Biochemist: Which surface does this 65-residue minibinder cover? Its target is the N-terminal domain of a resolvase from an unclassified Mesorhizobium.

Target: MTAPHETALYVRCPNGDSNRESADDYSDVVTRLSPEWRVIVCKDQIQWILQRIDGKRHGRTRWVGRSYLRDRDALIQVCRTNLGEIDPIALSALSTLPEMIGVQS

Starting binder: MSKRRFYAINIKYDEDIDDLVAEIYYEDENGKGKIKISKSQAKKFKELGLPPEAVKMFEHAIKDL

Backbone model:
């Protein structure tokens, strides 16, 4: 089900893979929630991704998507479901997000 | 009419299936609902009749499965 045929070639061009969504140094991070959880904006900027560190990745820190959200309220709710109480600084960062990302109206 | 807006996808392990499942959340004129599909069903997401925005969310989420 991957899209290596058309969209993957498209991804290889100007930006390459130097800023992977799974990388610890990914640039478009909204906030860290804890040592093992963070929220990012996906490369296509169509959704937020709640990620968790994959402790099974042989010595390298990799972040794996657990939830994919387009609504801010849903994002905050999922964060609470996974972490319980959210650090006030992180909650403030999430609360400043637009109500929806990738609006097509 | 009944236009569904998909706004969230959660990936979780399901003990009954012994596999990952995707819970897909939507909202329409009747309220909020969700659809639960297995990893194998997600590979055929085009056959689910999802709107373009949901397809984009699925393509992204499926790459992580």
């Amino acid at each position: 089900m991957t899209a290596p045929h058309e969209t993957a070639l498209y991804v290889r061009c100007p930006n390459g893979d130097s800023n992977r969504e799974s990388a610890d140094d990914y640039s478009d991070v909204v906030t860290r929630l804890s040592p093992e959880w963070r929220v990012i904006v996906c490369k296509d900027q169509i959704q937020w991704i709640l990620q968790r560190i994959d402790g099974k990745r042989h010595g390298r820190t990799r972040w794996v998507g657990r939830s994919y959200l387009r609504d801010r309220d849903a994002l905050i709710q999922v964060c609470r479901t996974n972490l319980g109480e959210i650090d006030p600084i992180a909650l403030s960062a999430l609360s400043t997000l637009p109500e929806m990302i990738g609006v097509q109206s | 009419m009944s236009k569904r807006r998909f706004y969230a996808i959660n990936i979780k392990y399901d003990e009954d299936i012994d596999d990952l499942v995707a819970e897909i959340y939507y909202e329409d004129e009747n309220g909020k609902g969700k659809i639960k599909i297995s990893k194998s069903q997600a590979k055929k997401f085009k056959e689910l009749g999802l709107p373009p925005e949901a397809v984009k969310m699925f393509e992204h989420a499926i790459k992580d499965l």

Structural biologist: It covers the exposed edge of a target strand, from R66 to R70. The binder's first strand pairs with that edge, while its second helix lies over target Y68 and R70. All the structures and binding changes here are computed predictions, with nothing measured at the bench.

Biochemist: The first candidate mutates the binder with I9→L and D64→H. I9 makes a backbone hydrogen bond with target Y68, and D64 also hydrogen-bonds to that tyrosine. Does the pair compromise predicted binding relative to the start, our initial reference?

Structural biologist: Yes, severely. The model cannot place the binder with confidence. Disturbing the hold on target Y68 is a plausible cause, but either mutation could be responsible.

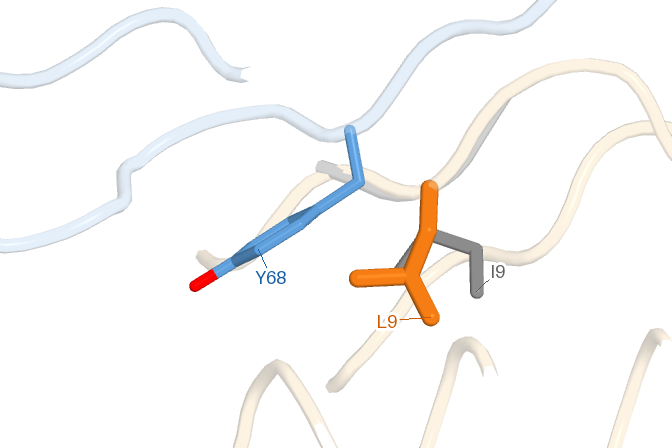
Binder I9→L beside target Y68, with the old side chain gray, the new one orange and the target blue. Dashes in these pictures mark polar contacts in a single prediction; some don't hold up in repeat predictions, and the text doesn't count them.

Biochemist: A42, in the binder's first helix, has no regular contact with the target. How is the A42→Y variant predicted to bind?

Structural biologist: Far more weakly than the reference, with no reliable docking. Contacts don't explain it, though a bulky ring replacing a methyl group may disrupt the binder's own packing.

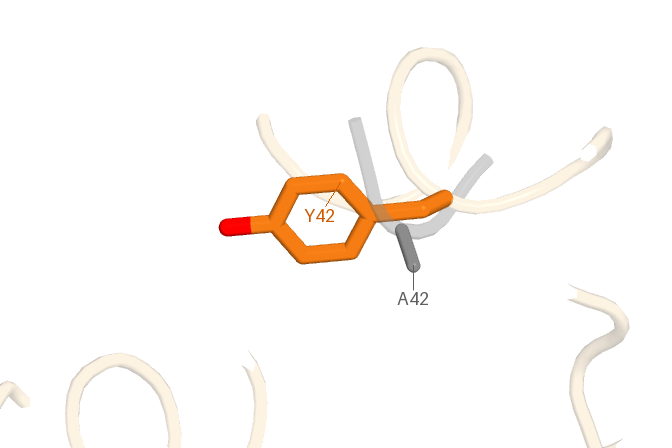
Binder A42→Y, with no target residue near enough to draw.

Biochemist: Neighbouring Q41 also lacks a lasting target contact. Can the Q41→E variant out-bind the reference in the model?

Structural biologist: Yes, it can, and it becomes the reference. E41 stays off the target too, and binder E53 loses its salt bridge to target R70, so the contacts leave the gain unexplained.

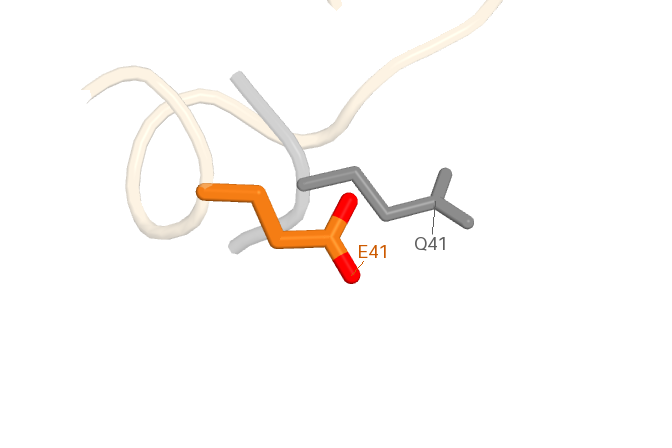
Binder Q41→E, with no target residue within drawing range.

Biochemist: D18→K and L20→M change second-strand residues that don't engage the target. Do they compromise predicted binding?

Structural biologist: No, they improve it, and both carry forward. Neither new side chain holds the target, but binder D64 now rests against target G65. The effect may be indirect, and I can't separate the two mutations.

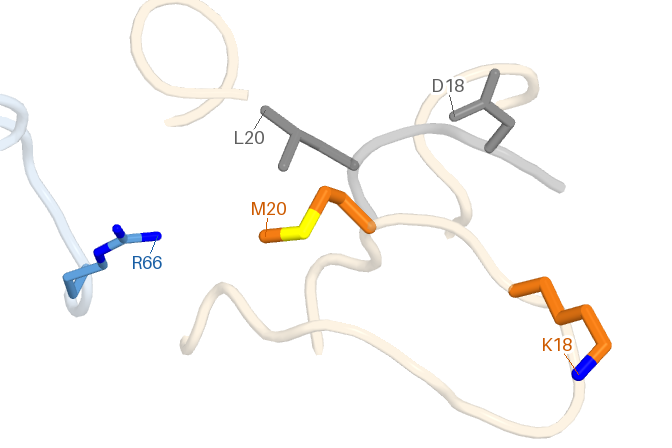
Binder L20→M and D18→K, shown with target R66.

Biochemist: N10→I replaces a hydrogen-bond partner of target S67, and M20→L restores leucine away from the interface. Describe the expected binding.

Structural biologist: It is weaker than the reference's. I10 lies against target V78, while L20 still has no target partner. A hydrophobic contact may not repay the lost hydrogen bond, although the reversion could also cost something.

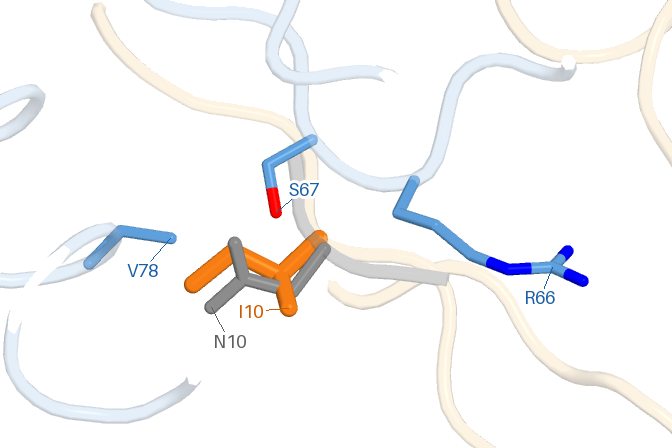
Binder N10→I among target R66, S67 and V78.

Biochemist: Now take Y7→F with I9→V. Y7 pairs with the backbone of target R70 and touches target D71 and A74; I9 pairs with and leans on target Y68. Is this candidate predicted to out-bind the reference?

Structural biologist: No, it falls far short. Both backbone bonds survive, and binder H60 gains a hydrogen bond to target Q47, but F7 no longer touches target D71. Strand pairing alone appears insufficient.

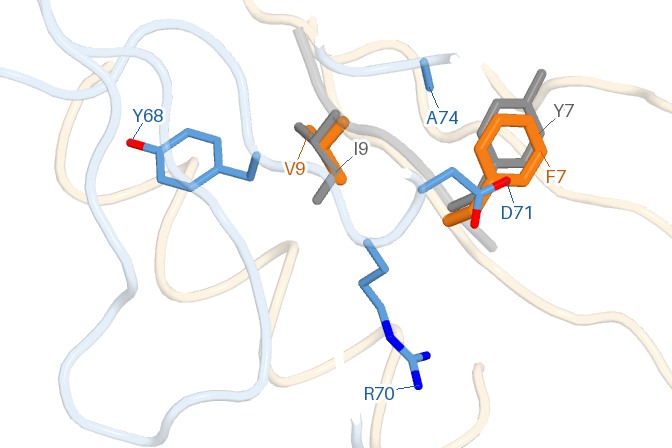
Binder Y7→F and I9→V with target Y68, R70, D71 and A74.

Biochemist: Does Y7→F alone, at that site beside target R70, D71 and A74, compromise modelled binding?

Structural biologist: Yes, greatly. F7 keeps those contacts, while binder D64 stops nestling against target G65. Only a hydroxyl is removed, so that group seems important, though the contacts don't show why. This mutation could also account for the previous result.

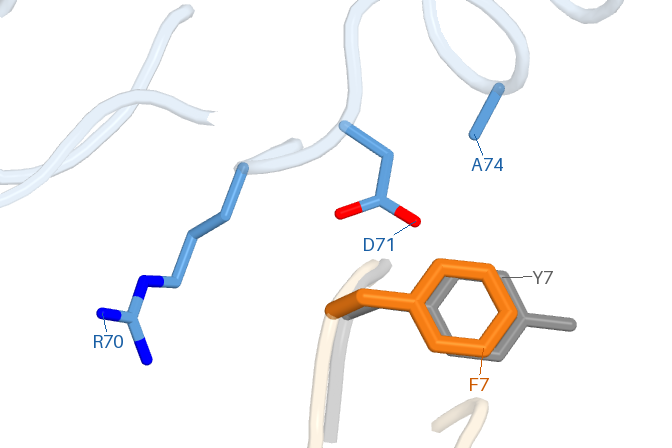
Binder Y7→F beside target R70, D71 and A74.

Biochemist: Binder R5 forms a salt bridge with target D71, and binder E53 only grazes target R70. How does predicted binding compare after R5→G and E53→Q?

Structural biologist: It is weaker than the reference's. G5 loses hold of the target, while Q53 settles against target R70. The missing salt bridge is a likely cost, and flexible glycine may loosen the strand, but neither mutation is isolated.

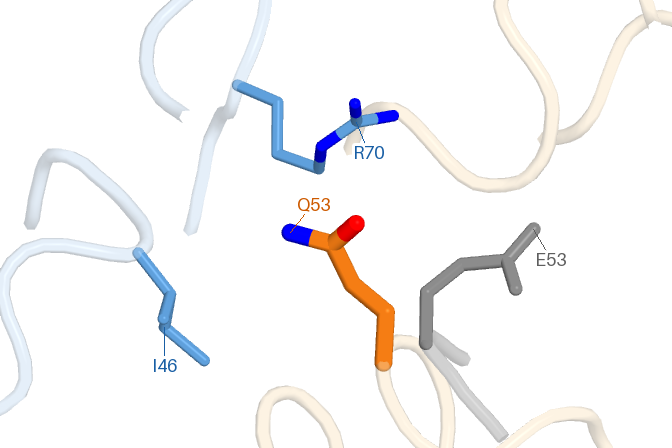
Binder E53→Q near target I46 and R70.

Biochemist: In the second helix, H60 hydrogen-bonds to target E21, and both H60 and A61 touch target Y68. Can H60→R with A61→M beat the reference's computed binding?

Structural biologist: No, it falls well behind, and no dependable complex emerges. Both replacements are longer, so either might crowd the place where the helix meets the tyrosine.

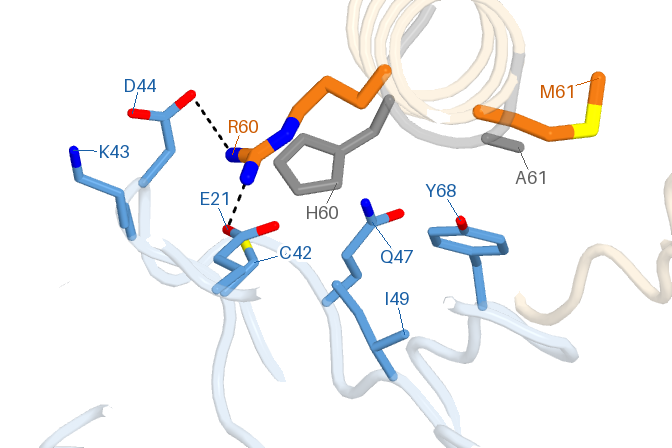
Binder H60→R and A61→M with target E21, C42, K43, D44, Q47, I49 and Y68.

Biochemist: Binder A8 sits against target L69, and binder M57 against target R70. Do A8→K and M57→F compromise predicted binding?

Structural biologist: Yes, heavily, leaving the binder's position uncertain. Lysine would bring charge beside a hydrophobic leucine, and a rigid ring may fit less readily than flexible methionine.

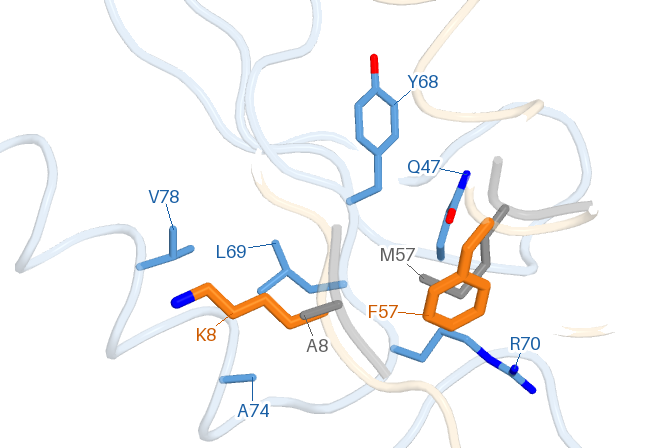
Binder M57→F and A8→K, laid onto the earlier design's pose, with target Q47, Y68, L69, R70, A74 and V78.

Biochemist: A8→M changes that same neighbour of target L69, and M20→W changes a residue outside the interface. Describe how this variant is expected to bind.

Structural biologist: More weakly than the reference. M8 still meets target L69 and W20 finds no target partner, but packing is lost between binder H60 and target Y68, and between binder D64 and target G65. Extra bulk at either site may shift the second helix.

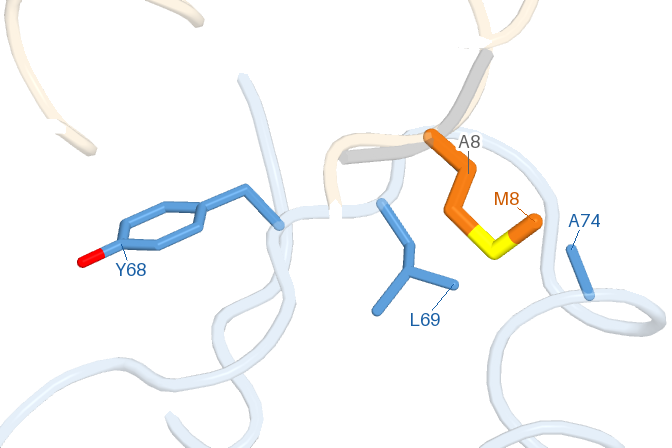
Binder A8→M beside target Y68, L69 and A74.

Biochemist: M57→Y alone replaces the methionine lying on target R70. Can it out-bind the reference in the prediction?

Structural biologist: No, it falls far short. Yet Y57 touches target I46, Q47 and R70, and hydrogen-bonds to that arginine. Those added contacts don't explain the loss; perhaps accommodating the ring strains the fit.

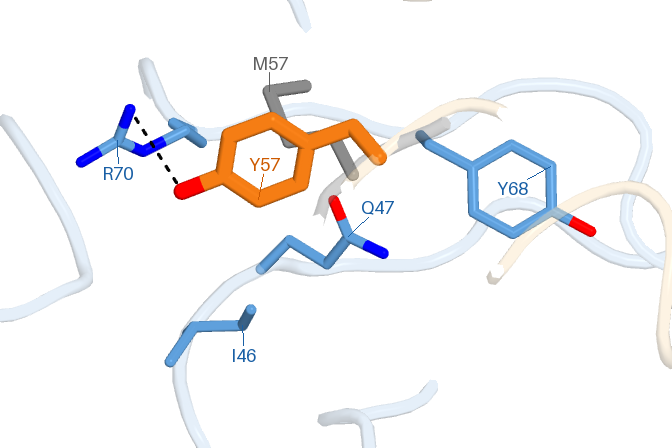
Binder M57→Y among target I46, Q47, Y68 and R70.

Biochemist: Do A8→D and M57→A, again at the contacts with target L69 and R70, compromise computed binding?

Structural biologist: Yes, by a wide margin, and the model finds no convincing arrangement. Aspartate generally suits neither strands nor hydrophobic neighbours, and alanine may be too short to reach the arginine. Either could explain it.

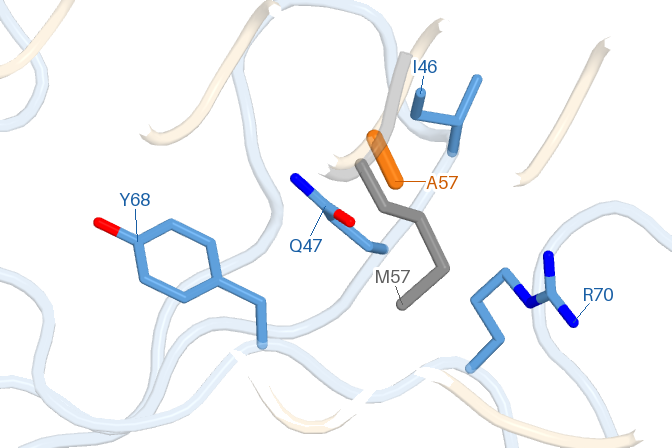
Binder M57→A with target I46, Q47, Y68 and R70.

Biochemist: R5→Y replaces the salt-bridge partner of target D71, and A61→Y the small residue against target Y68. How does this candidate bind in the model?

Structural biologist: Much more weakly than the reference, with no trustworthy placement. Losing the positive charge would fit the R5→G candidate too, and crowding would fit the A61→M candidate, but both ideas rest on paired mutations.

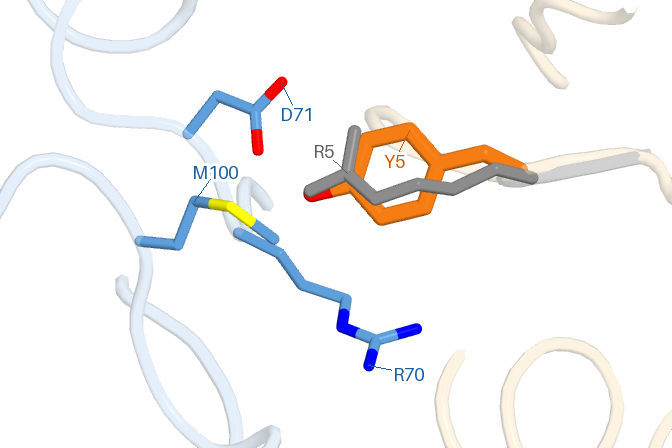
Binder R5→Y, laid onto the earlier design's pose, with target R70, D71 and M100.

Biochemist: Binder E53 brushes target R70, and binder M57 presses against it. Is E53→Q with M57→K expected to out-bind the reference?

Structural biologist: No, it does far worse, and its contacts can't be assigned reliably. Removing a negative charge and adding a positive one beside an arginine probably creates repulsion.

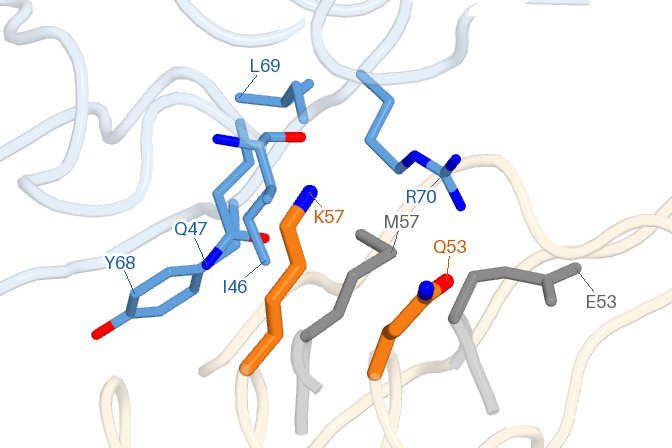
Binder M57→K and E53→Q, laid onto the earlier design's pose, with target I46, Q47, Y68, L69 and R70.

Biochemist: M57→A shortens that same partner of target R70. D64→L replaces a residue that touches target V64 and G65 and hydrogen-bonds to the target's G65 backbone and Y68. Do they compromise predicted binding?

Structural biologist: Yes, drastically, with no clear binding mode left. Leucine's side chain cannot make those hydrogen bonds, so the helix may lose support at both positions.

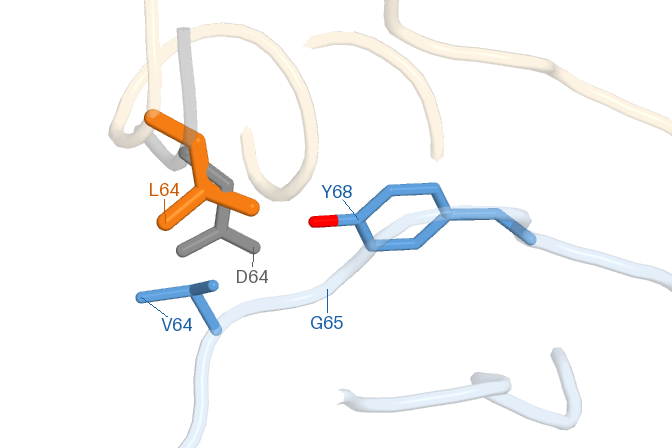
Binder D64→L beside target V64, G65 and Y68.

Biochemist: Binder I11 pairs with the backbone of target R66 and touches target Y68, while I24, in the binder's second strand, has no consistent target contact. Describe the predicted binding with I11→L and I24→L.

Structural biologist: It is tighter than the reference's, so both are kept. L11 retains the old contacts and also packs against target R66, while L24 remains off the interface. Binder E53 regains its salt bridge to target R70. These gains may outweigh like charges drawing close, binder R5 to target R70 and binder E27 to target D71, though neither mutation earns the credit alone.

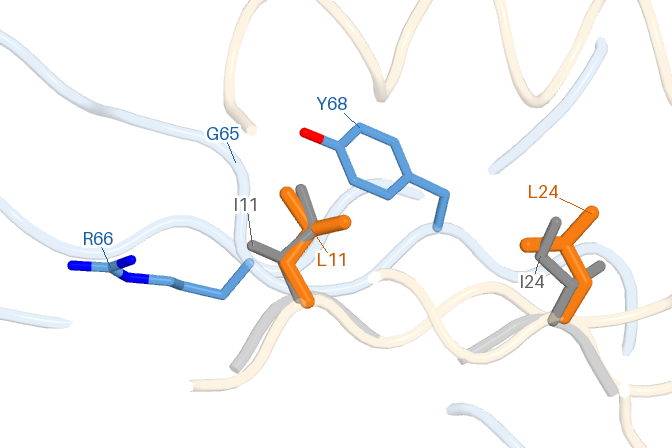
Binder I11→L and I24→L with target G65, R66 and Y68.

Biochemist: Which design is best overall?

Structural biologist: That one, carrying I11→L, D18→K, L20→M, I24→L and Q41→E. Its interface is confidently modelled, and its predicted binding is far better than the start's.

Final binder: MSKRRFYAINLKYDEDIKDMVAELYYEDENGKGKIKISKSEAKKFKELGLPPEAVKMFEHAIKDL

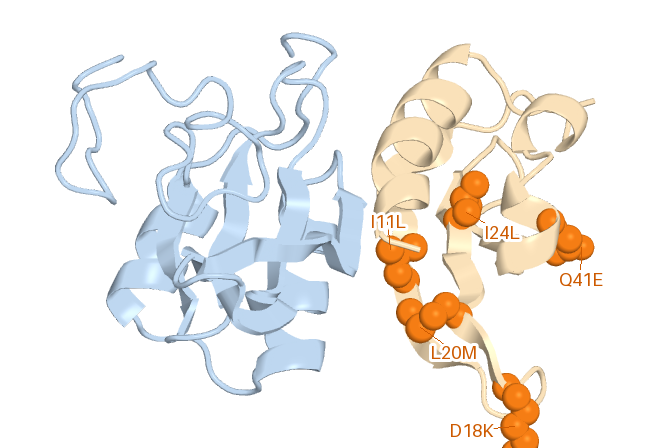
The final complex, with the target pale blue, the binder pale orange and side chains that differ from the start as orange spheres.

Biochemist: So what does this target want from a binder?

Structural biologist: The predictions favor a strand whose positions 7, 9 and 11 pair with the backbone of target R70, Y68 and R66. Tyrosine is strongly preferred to phenylalanine at 7. The best design has aliphatic I9 and L11 against target Y68, small A8 against target L69, polar N10 for target S67 and positive R5 for target D71.

On the helix, they favor acidic E53 and flexible, hydrophobic M57 beside target R70, with H60 bonding to target E21, small A61 against target Y68, and D64 bonding to target G65 and Y68. They argue against tyrosine at 42 or 57 and, less certainly because the mutations come in pairs, against charge or bulk at 8, longer residues at 60 and 61, other replacements for M57, and giving up the aspartate at 64.